The target was a DUF304 domain-containing protein: MVFMGFQTSHAKIGYSRYEFGKIFQIYSQNVYAGLFRDFSFTEINGQFFISFREEAGKTPLITVEKRRLGPDTNLFVATTPGPKGQPVEIVRSEKIDLFAERLKDEINEMRENKTHSGLRVVS

The starting nanobody, numbered sequentially along its chain, was: QLQLVESGGGLVQAGGSMRLSCAASGFILTLLLGWHRQAPGKQRELVAKINFDDTTLDDSVKGRFTISRDNTKNTVYLQMNSLKVEDTAVYYCAATRYRFGDEVTYWGQGTQVTVSS

Predicted complex (target, then binder):
């Protein structure tokens, strides 16, 4: 586990090996399409963010966060920049598998806006 | 190819109630959904929005209107109670998808609500 090798206890608490793998798989599936070139893991005040960027140093296109709701309950949240640069939530789920499925589908919709959005494609 | 169709508008007396419906042609769970209205000669204004379980209502309709959705029917609702003449407007359903620092908003054709005194 690459990110586990450089982390403190925060990274181990943040994501299980399975959870991290599911999130990384979404990133890797979109690298070939040219959407993402940078995957990073950042700790801010004990909270861990996984970012998918078009390039290192640019604002993340997708940021994934794991929020603790209770002792045995966590919430996975994905955000993307809105038109004013503000983070907006696009996917949330307490279940990593459902979260990953929905995020994969939403990224496909966001990426396919010229081909998938019937209103935009047909016009 | 998301399409939105409003229904439920019409003529109603002040103090009355009306429920607007907006049927979507596709999956809406991940979208920001809302109702807007435009009175003659005025700019279109937000009335209510819902994102997941988070709702926001314009101050002019708080306590009188409620927004909700049924994800299994891909439908969003606006329950309007204690209607006032100033609520008269064309009401539009809207759905917004965010796109990496941008957004696309899909609009319905609108439904007329007329509140008579």
């Amino acid at each position: 586990m690459v990110f586990m090798g450089f982390q403190t206890s925060h990274a181990k608490i943040g994501y299980s090996r399975y959870e991290f793998g599911k999130i990384f798989q979404i990133y890797s599936q979109n690298v070939y399409a040219g959407l993402f070139r940078d995957f990073s893991f950042t700790e801010i005040n004990g909270q861990f963010f996984i970012s998918f960027r078009e390039e290192a140093g640019k604002t993340p296109l997708i940021t994934v966060e794991k929020r603790r709701l209770g002792p045995d309950t966590n919430l996975f949240v994905a955000t993307t920049p809105g038109p004013k640069g503000q983070p907006v939530e696009i996917v949330r789920s307490e279940k990593i598998d459902l979260f990953a499925e929905r995020l994969k589908d939403e990224i496909n919709e966001m990426r396919e806006n010229k081909t998938h959005s019937g209103l935009r494609v047909v016009s | 190819q998301l399409q939105l169709v409003e229904s439920g508008g019409g003529l109603v007396q002040a103090g009355g109630s009306m429920r607007l419906s907006c049927a979507a042609s596709g999956f809406i769970l991940t979208l920001l959904l809302g109702w807007h209205r435009q009175a003659p000669g005025k700019q279109r204004e937000l009335v209510a929005k819902i994102n997941f379980d988070d709702t926001t209502l314009d101050d002019s309709v708080k306590g009188r209107f409620t927004i909700s959705r049924d994800n299994t029917k891909n439908t969003v609702y606006l329950q309007m109670n204690s209607l006032k003449v100033e609520d008269t407007a064309v009401y539009y359903c809207a759905a917004t998808r965010y796109r990496f620092g941008d957004e696309v908003t899909y609009w319905g054709q609108g439904t007329q609500v007329t509140v008579s005194s």

All the structures and binding outcomes described here were computed, and none was measured.

The first variant carried the replacement Y98D in the binder's CDR3, and it ranked far lower than the starting design. Y98 had rested against the target's P83, V88 and I90, whereas with aspartate the binder could not be placed reliably. A short, charged side chain was probably a poor substitute for a ring on that nonpolar patch. The starting sequence remained the working design.

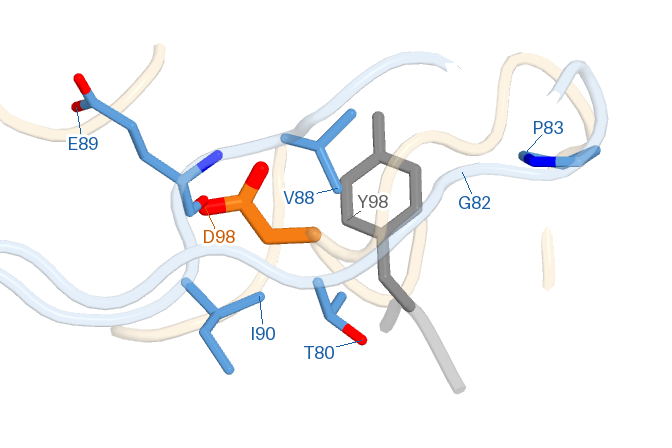
Y98D overlaid on the earlier design's pose, with the old side chain gray, the new one orange, and target residues including P83, V88 and I90 blue. Only one of the repeated predictions is pictured each time, with dashes for its possible hydrogen bonds; the discussion ignores those that don't recur across predictions.

With F52M, in CDR2, computed binding went down. The phenylalanine had lain along a target strand, across E89, I90, V91 and R92, and the methionine variant had no dependable pose. Methionine kept the hydrophobic character, so the flat, rigid ring may have been what mattered. F52 stayed.

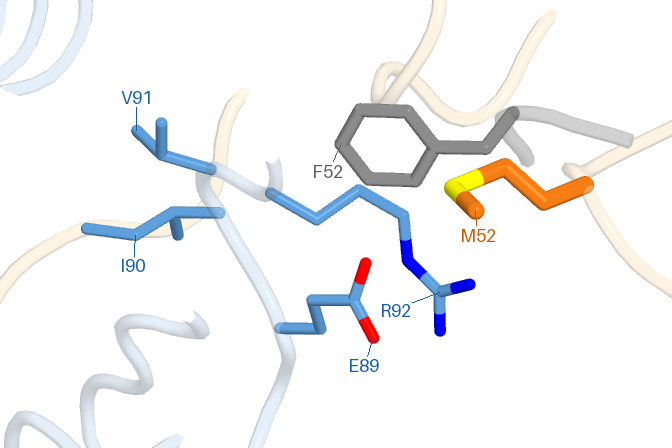
F52M beside the target's E89, I90, V91 and R92.

Back in CDR3, F100I came out far behind in the prediction. F100 had sat among the target's L35, L61, I62 and M110, a hydrophobic cluster drawn from loop, strand and helix. No trustworthy complex emerged with isoleucine, whose shorter, branched side chain perhaps could not span the cluster.

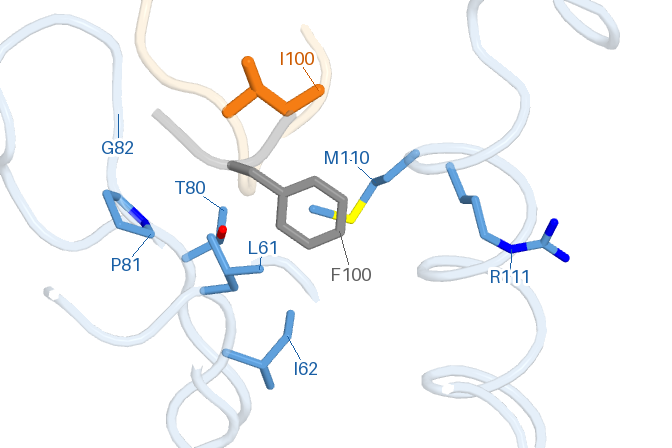
F100I superimposed on the earlier design's pose, with target residues L61, I62 and M110.

F100M, at the same position, also ranked far lower. The ring's contacts with that cluster gave way to an uncertain placement of the binder. Since methionine is longer and more flexible than isoleucine, the two results suggested that the site favored a broad aromatic shape as well as nonpolar character.

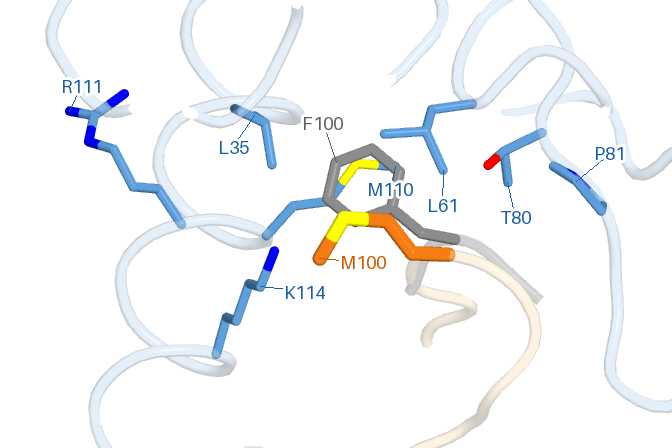
F100M among the target's L35, L61, T80 and M110.

The CDR3 replacement D102E sent computed binding sharply down. D102 had only grazed the target's P81, G82 and P83, yet adding a single methylene group, with the charge unchanged, left the binding mode unresolved. Those light contacts did not explain so large a loss.

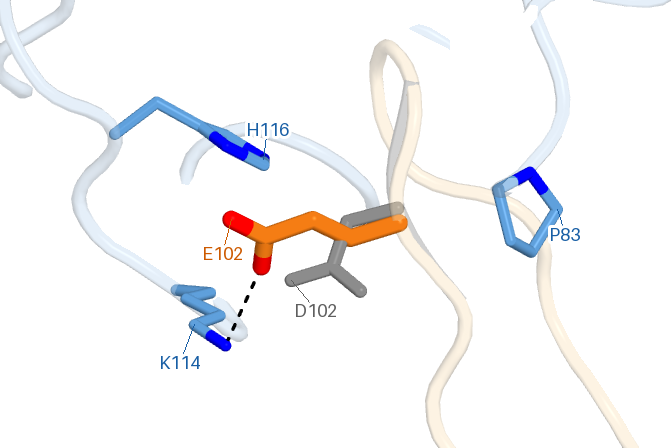
D102E with the target's P83, K114 and H116.

Next came Y98W in CDR3, which fell far behind the working design in the prediction. Where tyrosine had covered the target's P83, V88 and I90, tryptophan gave no convincing arrangement. Aromatic character alone was apparently insufficient, and the double ring may have been too large for the space.

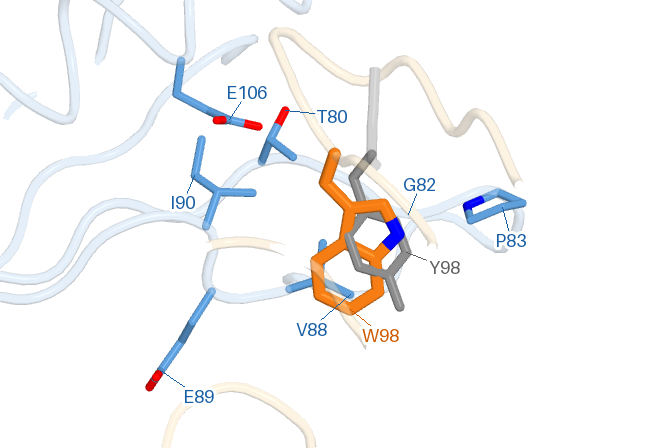
Y98W laid over the earlier design's pose, near target residues P83, V88 and I90.

The variant with N51H, in CDR2, ranked higher. Asparagine had made only glancing contact with the target's E89, while histidine formed a hydrogen bond to that residue's backbone. The ring plausibly held a polar nitrogen at a better distance from the strand. CDR3 gained contacts too: the binder's R99 settled against the target's M110, and the backbone of F100 hydrogen-bonded to the target's T80. N51H became part of the working design.

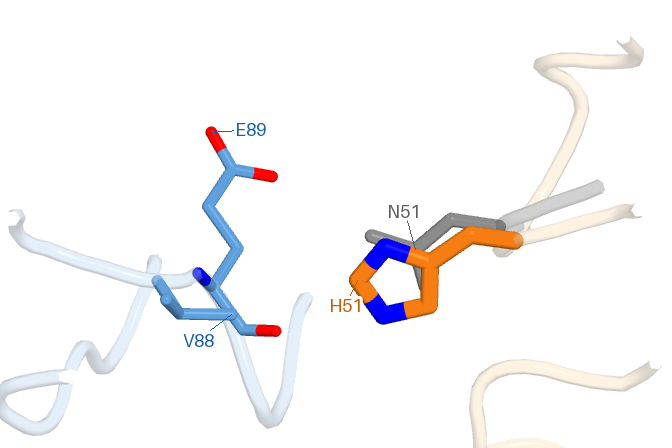
N51H next to the target's V88 and E89.

F100W and G101A were then made together in CDR3, and computed binding dropped steeply. F100 had supplied the hydrophobic packing and the bond to the target's T80, and G101 had shared a backbone-to-backbone hydrogen bond with the target's P81. The double variant could not be positioned with any certainty. Either the larger ring or the added methyl group might have disturbed the loop, and their effects could not be separated.

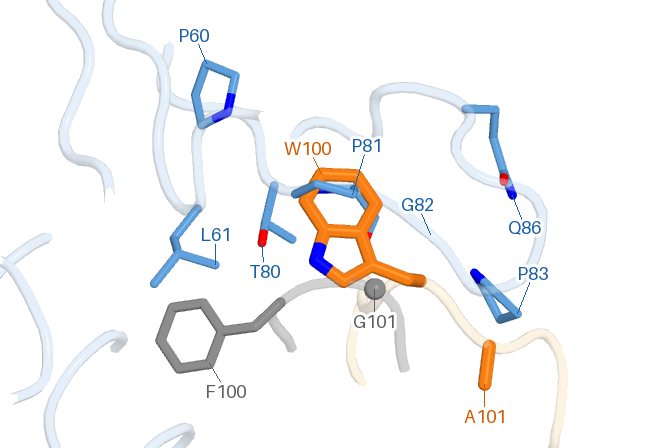
F100W and G101A overlaid on the earlier design's pose, with target residues L61, T80, P81 and G82.

R99Y, also in CDR3, came out behind in the prediction. Arginine had stretched along the target's helix, touching M110, N113 and K114 and hydrogen-bonding to the backbone of N113. Tyrosine kept only the contact with M110, so its stiff ring seemed less able to follow that surface.

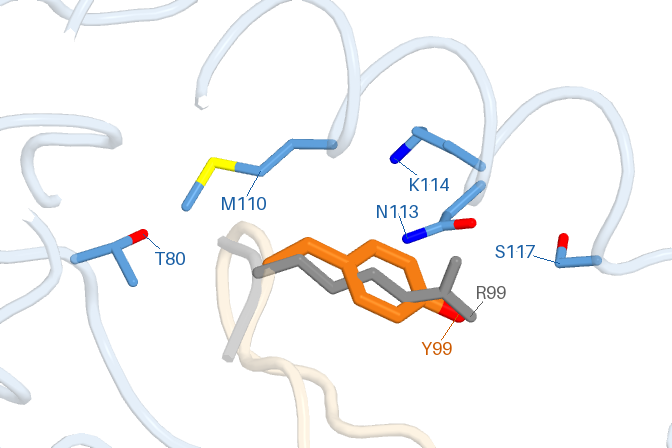
R99Y alongside the target's M110, N113 and K114.

With F100Y in CDR3, the variant ranked far lower. Phenylalanine had engaged the target's L35, L61, I62 and M110, with its backbone bonded to T80, but tyrosine yielded no reliable complex in this design. The only addition was a hydroxyl, which may have been costly to accommodate among nonpolar side chains.

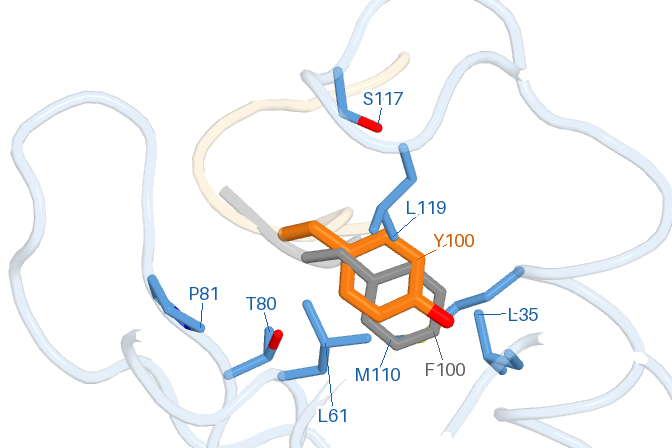
F100Y with the target's L35, L61, T80 and M110.

The paired CDR3 replacements G101L and D102L lowered computed binding. L101 kept the backbone hydrogen bond to the target's P81 and also leaned against that proline, while L102, like the aspartate before it, only brushed P81, G82 and P83. However, the binder shifted. Its D54 gained a salt bridge to the target's R92, its R97 lost one to E106, and F100 traded the target's L35 and I62 for P81. The losses probably outweighed the gains, though neither leucine could be blamed individually.

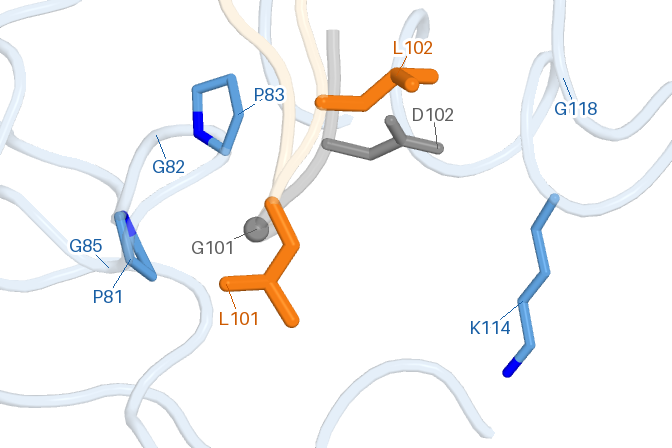
G101L and D102L near the target's P81, G82 and P83.

On its own, G101H in CDR3 came out far behind in the prediction. Glycine had bonded to the target's P81 through the main chain, and with histidine no clear binding mode was found. A side chain here may have made the close approach of the two backbones harder, although the leucine variant had shown that the bond could survive one.

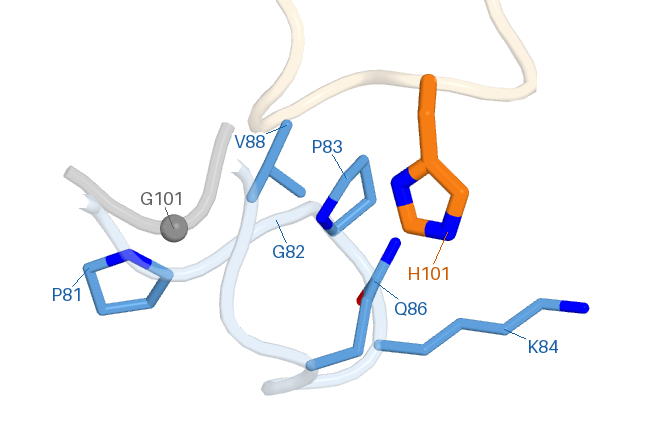
G101H superimposed on the earlier design's pose, beside target residues P81, G82 and P83.

Another variant combined L29G in CDR1 with E103S in CDR3, and computed binding went up. L29 had just skimmed the target's R102, and glycine made no lasting contact. E103 had pressed against the target's P83, which serine scarcely reached. The contacts therefore did not account for the gain. A change in loop flexibility or the removal of a negative charge might have helped, but neither replacement was tested alone. Both joined N51H in the working design.

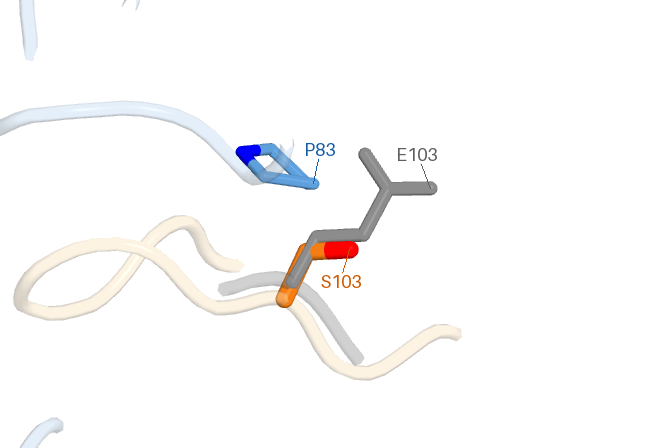
E103S next to the target's P83.

F52E, in CDR2, ranked far lower than this new working design. The ring had covered the target's strand from E89 to R92, and with glutamate the binder's position became doubtful. The likely costs were lost nonpolar contact with I90 and V91 and a like charge near E89. As with methionine, the result pointed toward keeping the ring.

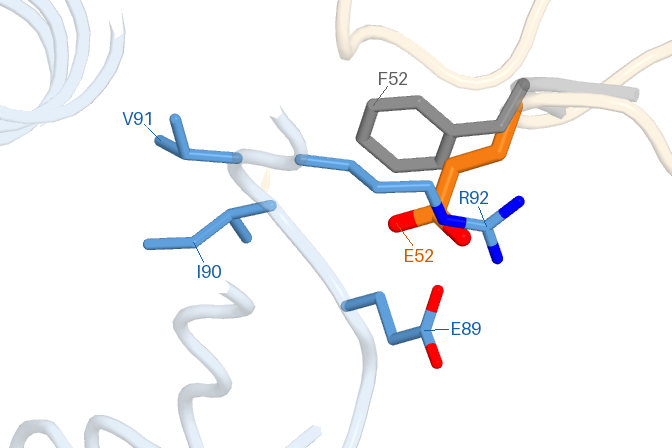
F52E laid over the earlier design's pose, along target residues E89 to R92.

With G101M in CDR3, computed binding fell a long way. In place of glycine's backbone pairing with the target's P81, there was no settled complex to inspect. Methionine and histidine differ greatly in chemistry, so their similar outcomes suggested that the loop benefited from glycine's small size or backbone freedom.

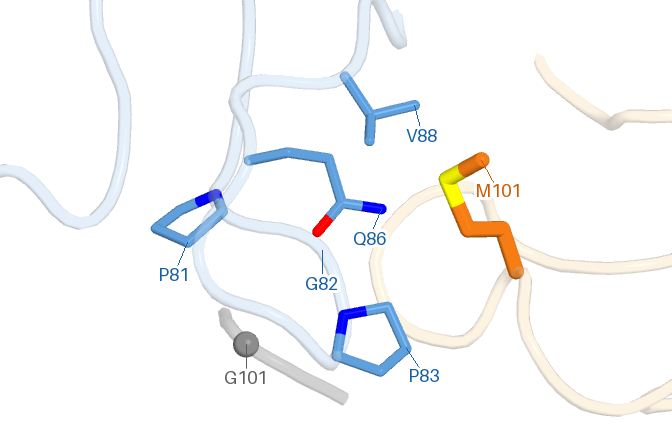
G101M overlaid on the earlier design's pose, with target residues P81, G82 and P83.

The charge reversal R99E, in CDR3, left the variant far behind in the prediction. In the working design, arginine lay against the target's M110 and N113, while the glutamate variant had no credible pose. Repulsion from the target's nearby E109 was one possible cause, and the cost of putting a carboxylate against M110 was another.

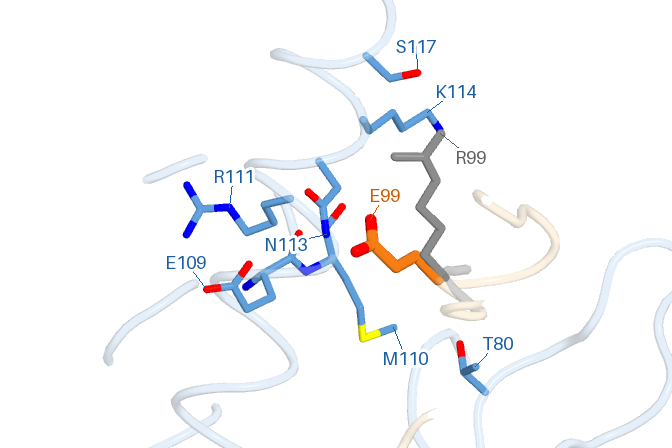
R99E superimposed on the earlier design's pose, near target residues E109, M110 and N113.

The CDR3 variant F100N ranked far lower. Of phenylalanine's partners on the target, L35, L61, I62 and M110, asparagine retained only L61, and the backbone hydrogen bond to T80 disappeared as well. A small polar amide presumably left much of the hydrophobic cluster uncovered. The working design kept F100.

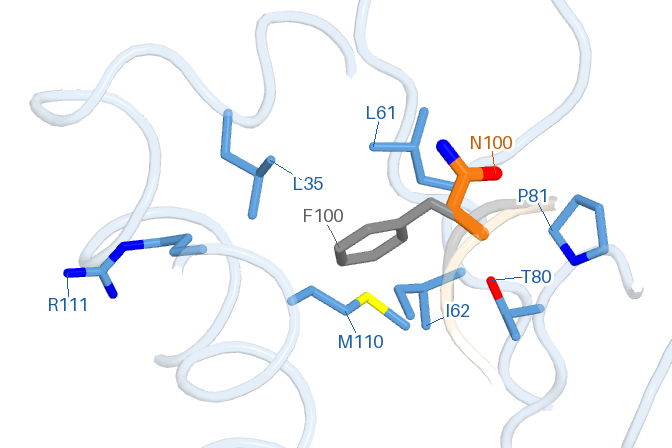
F100N among the target's L35, L61, I62, T80 and M110.

One position earlier in CDR3, R99V came out ahead in the prediction. Valine kept arginine's contacts with the target's M110 and N113 and also met K114. Elsewhere, the binder's Y98 picked up a contact with the target's I90, as it had had in the starting design, while F100 lost its backbone hydrogen bond to T80. Position 99 thus appeared not to need a positive charge, and a compact nonpolar group seemed to suit the helix better than a bulky ring or an acid. R99V was carried forward.

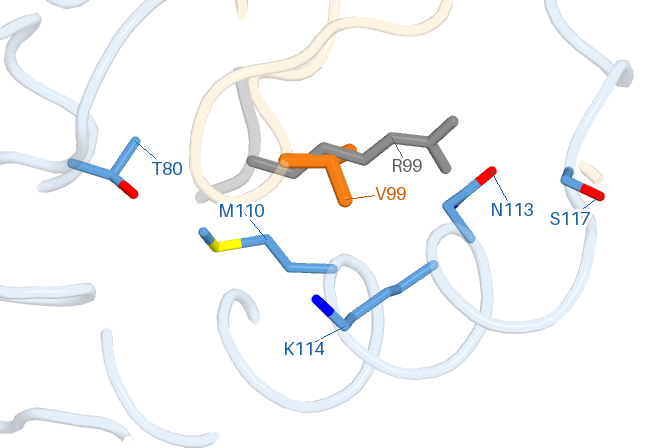
R99V alongside the target's M110, N113 and K114.

F100Y was tried again in CDR3, now next to V99, and computed binding went down. This time the complex could be examined. Tyrosine kept phenylalanine's contacts with the target's L35, L61, I62 and M110, added F36 and a backbone hydrogen bond to T80, and gave up K114. Other packing was lost, between the binder's T30 and the target's E106, between Y98 and the target's I90, and between V99 and the target's K114. Making room for the hydroxyl may have loosened the surrounding interface, offsetting the new local contacts. Phenylalanine stayed.

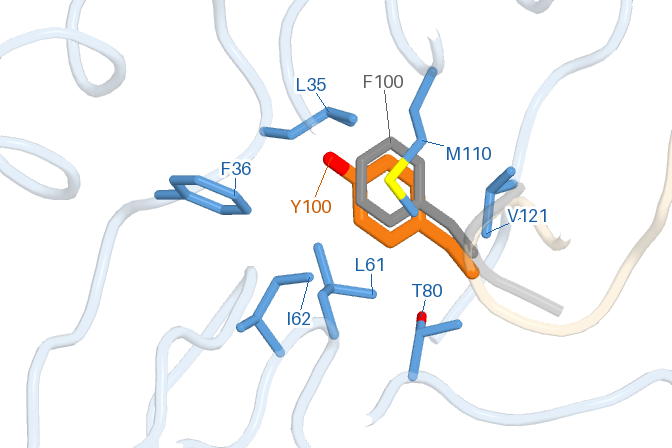
F100Y with the target's L35, F36, L61, I62, T80 and M110.

The best design overall carried N51H, L29G, E103S and R99V, ranked far higher than the start, and had a confidently predicted interface. Its sequence was: QLQLVESGGGLVQAGGSMRLSCAASGFIGTLLLGWHRQAPGKQRELVAKIHFDDTTLDDSVKGRFTISRDNTKNTVYLQMNSLKVEDTAVYYCAATRYVFGDSVTYWGQGTQVTVSS

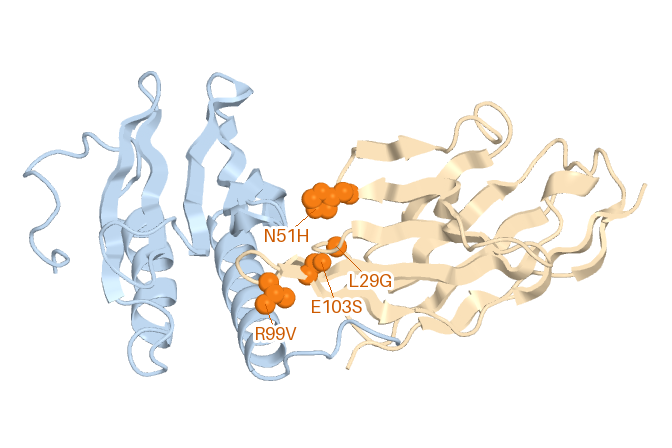
The whole final complex, with the target pale blue, the binder pale orange, and the side chains that differ from the start as orange spheres.

Taken together, the predictions favored a binder anchored by aromatic rings of the right size. The most thoroughly tested was F100, set into the target's cluster of L35, L61, I62 and M110. Isoleucine, methionine, asparagine and tyrosine all ranked lower there, as did tryptophan in combination with G101A. Tyrosine at 98 suited the target's P83, V88 and I90 far better than a small acid or a larger ring, and phenylalanine at 52 suited the target's strand from E89 to R92 better than methionine or glutamate.

Beside those rings, the predictions favored histidine at 51, within hydrogen-bonding reach of the target's E89 backbone, and a compact nonpolar side chain at 99, against the helix at M110, N113 and K114. They preferred glycine at 101, where the main chain paired with the target's P81, and aspartate over glutamate at 102, which in the final design formed a salt bridge with the target's R120. Glycine at 29 and serine at 103 were favored as a pair, for reasons the contacts left open.

Polar contacts completed the final modelled interface. The binder's T30 hydrogen-bonded to the target's E106 and its Y106 to the target's N113, while salt bridges joined its R97 to the target's E106 and E109 and its D53 to the target's R92. None of these binder positions was varied, so their importance remained untested. The changes that the predictions most clearly argued against were altering any of the three rings, putting an acid at 52, 98 or 99, and adding a side chain at 101.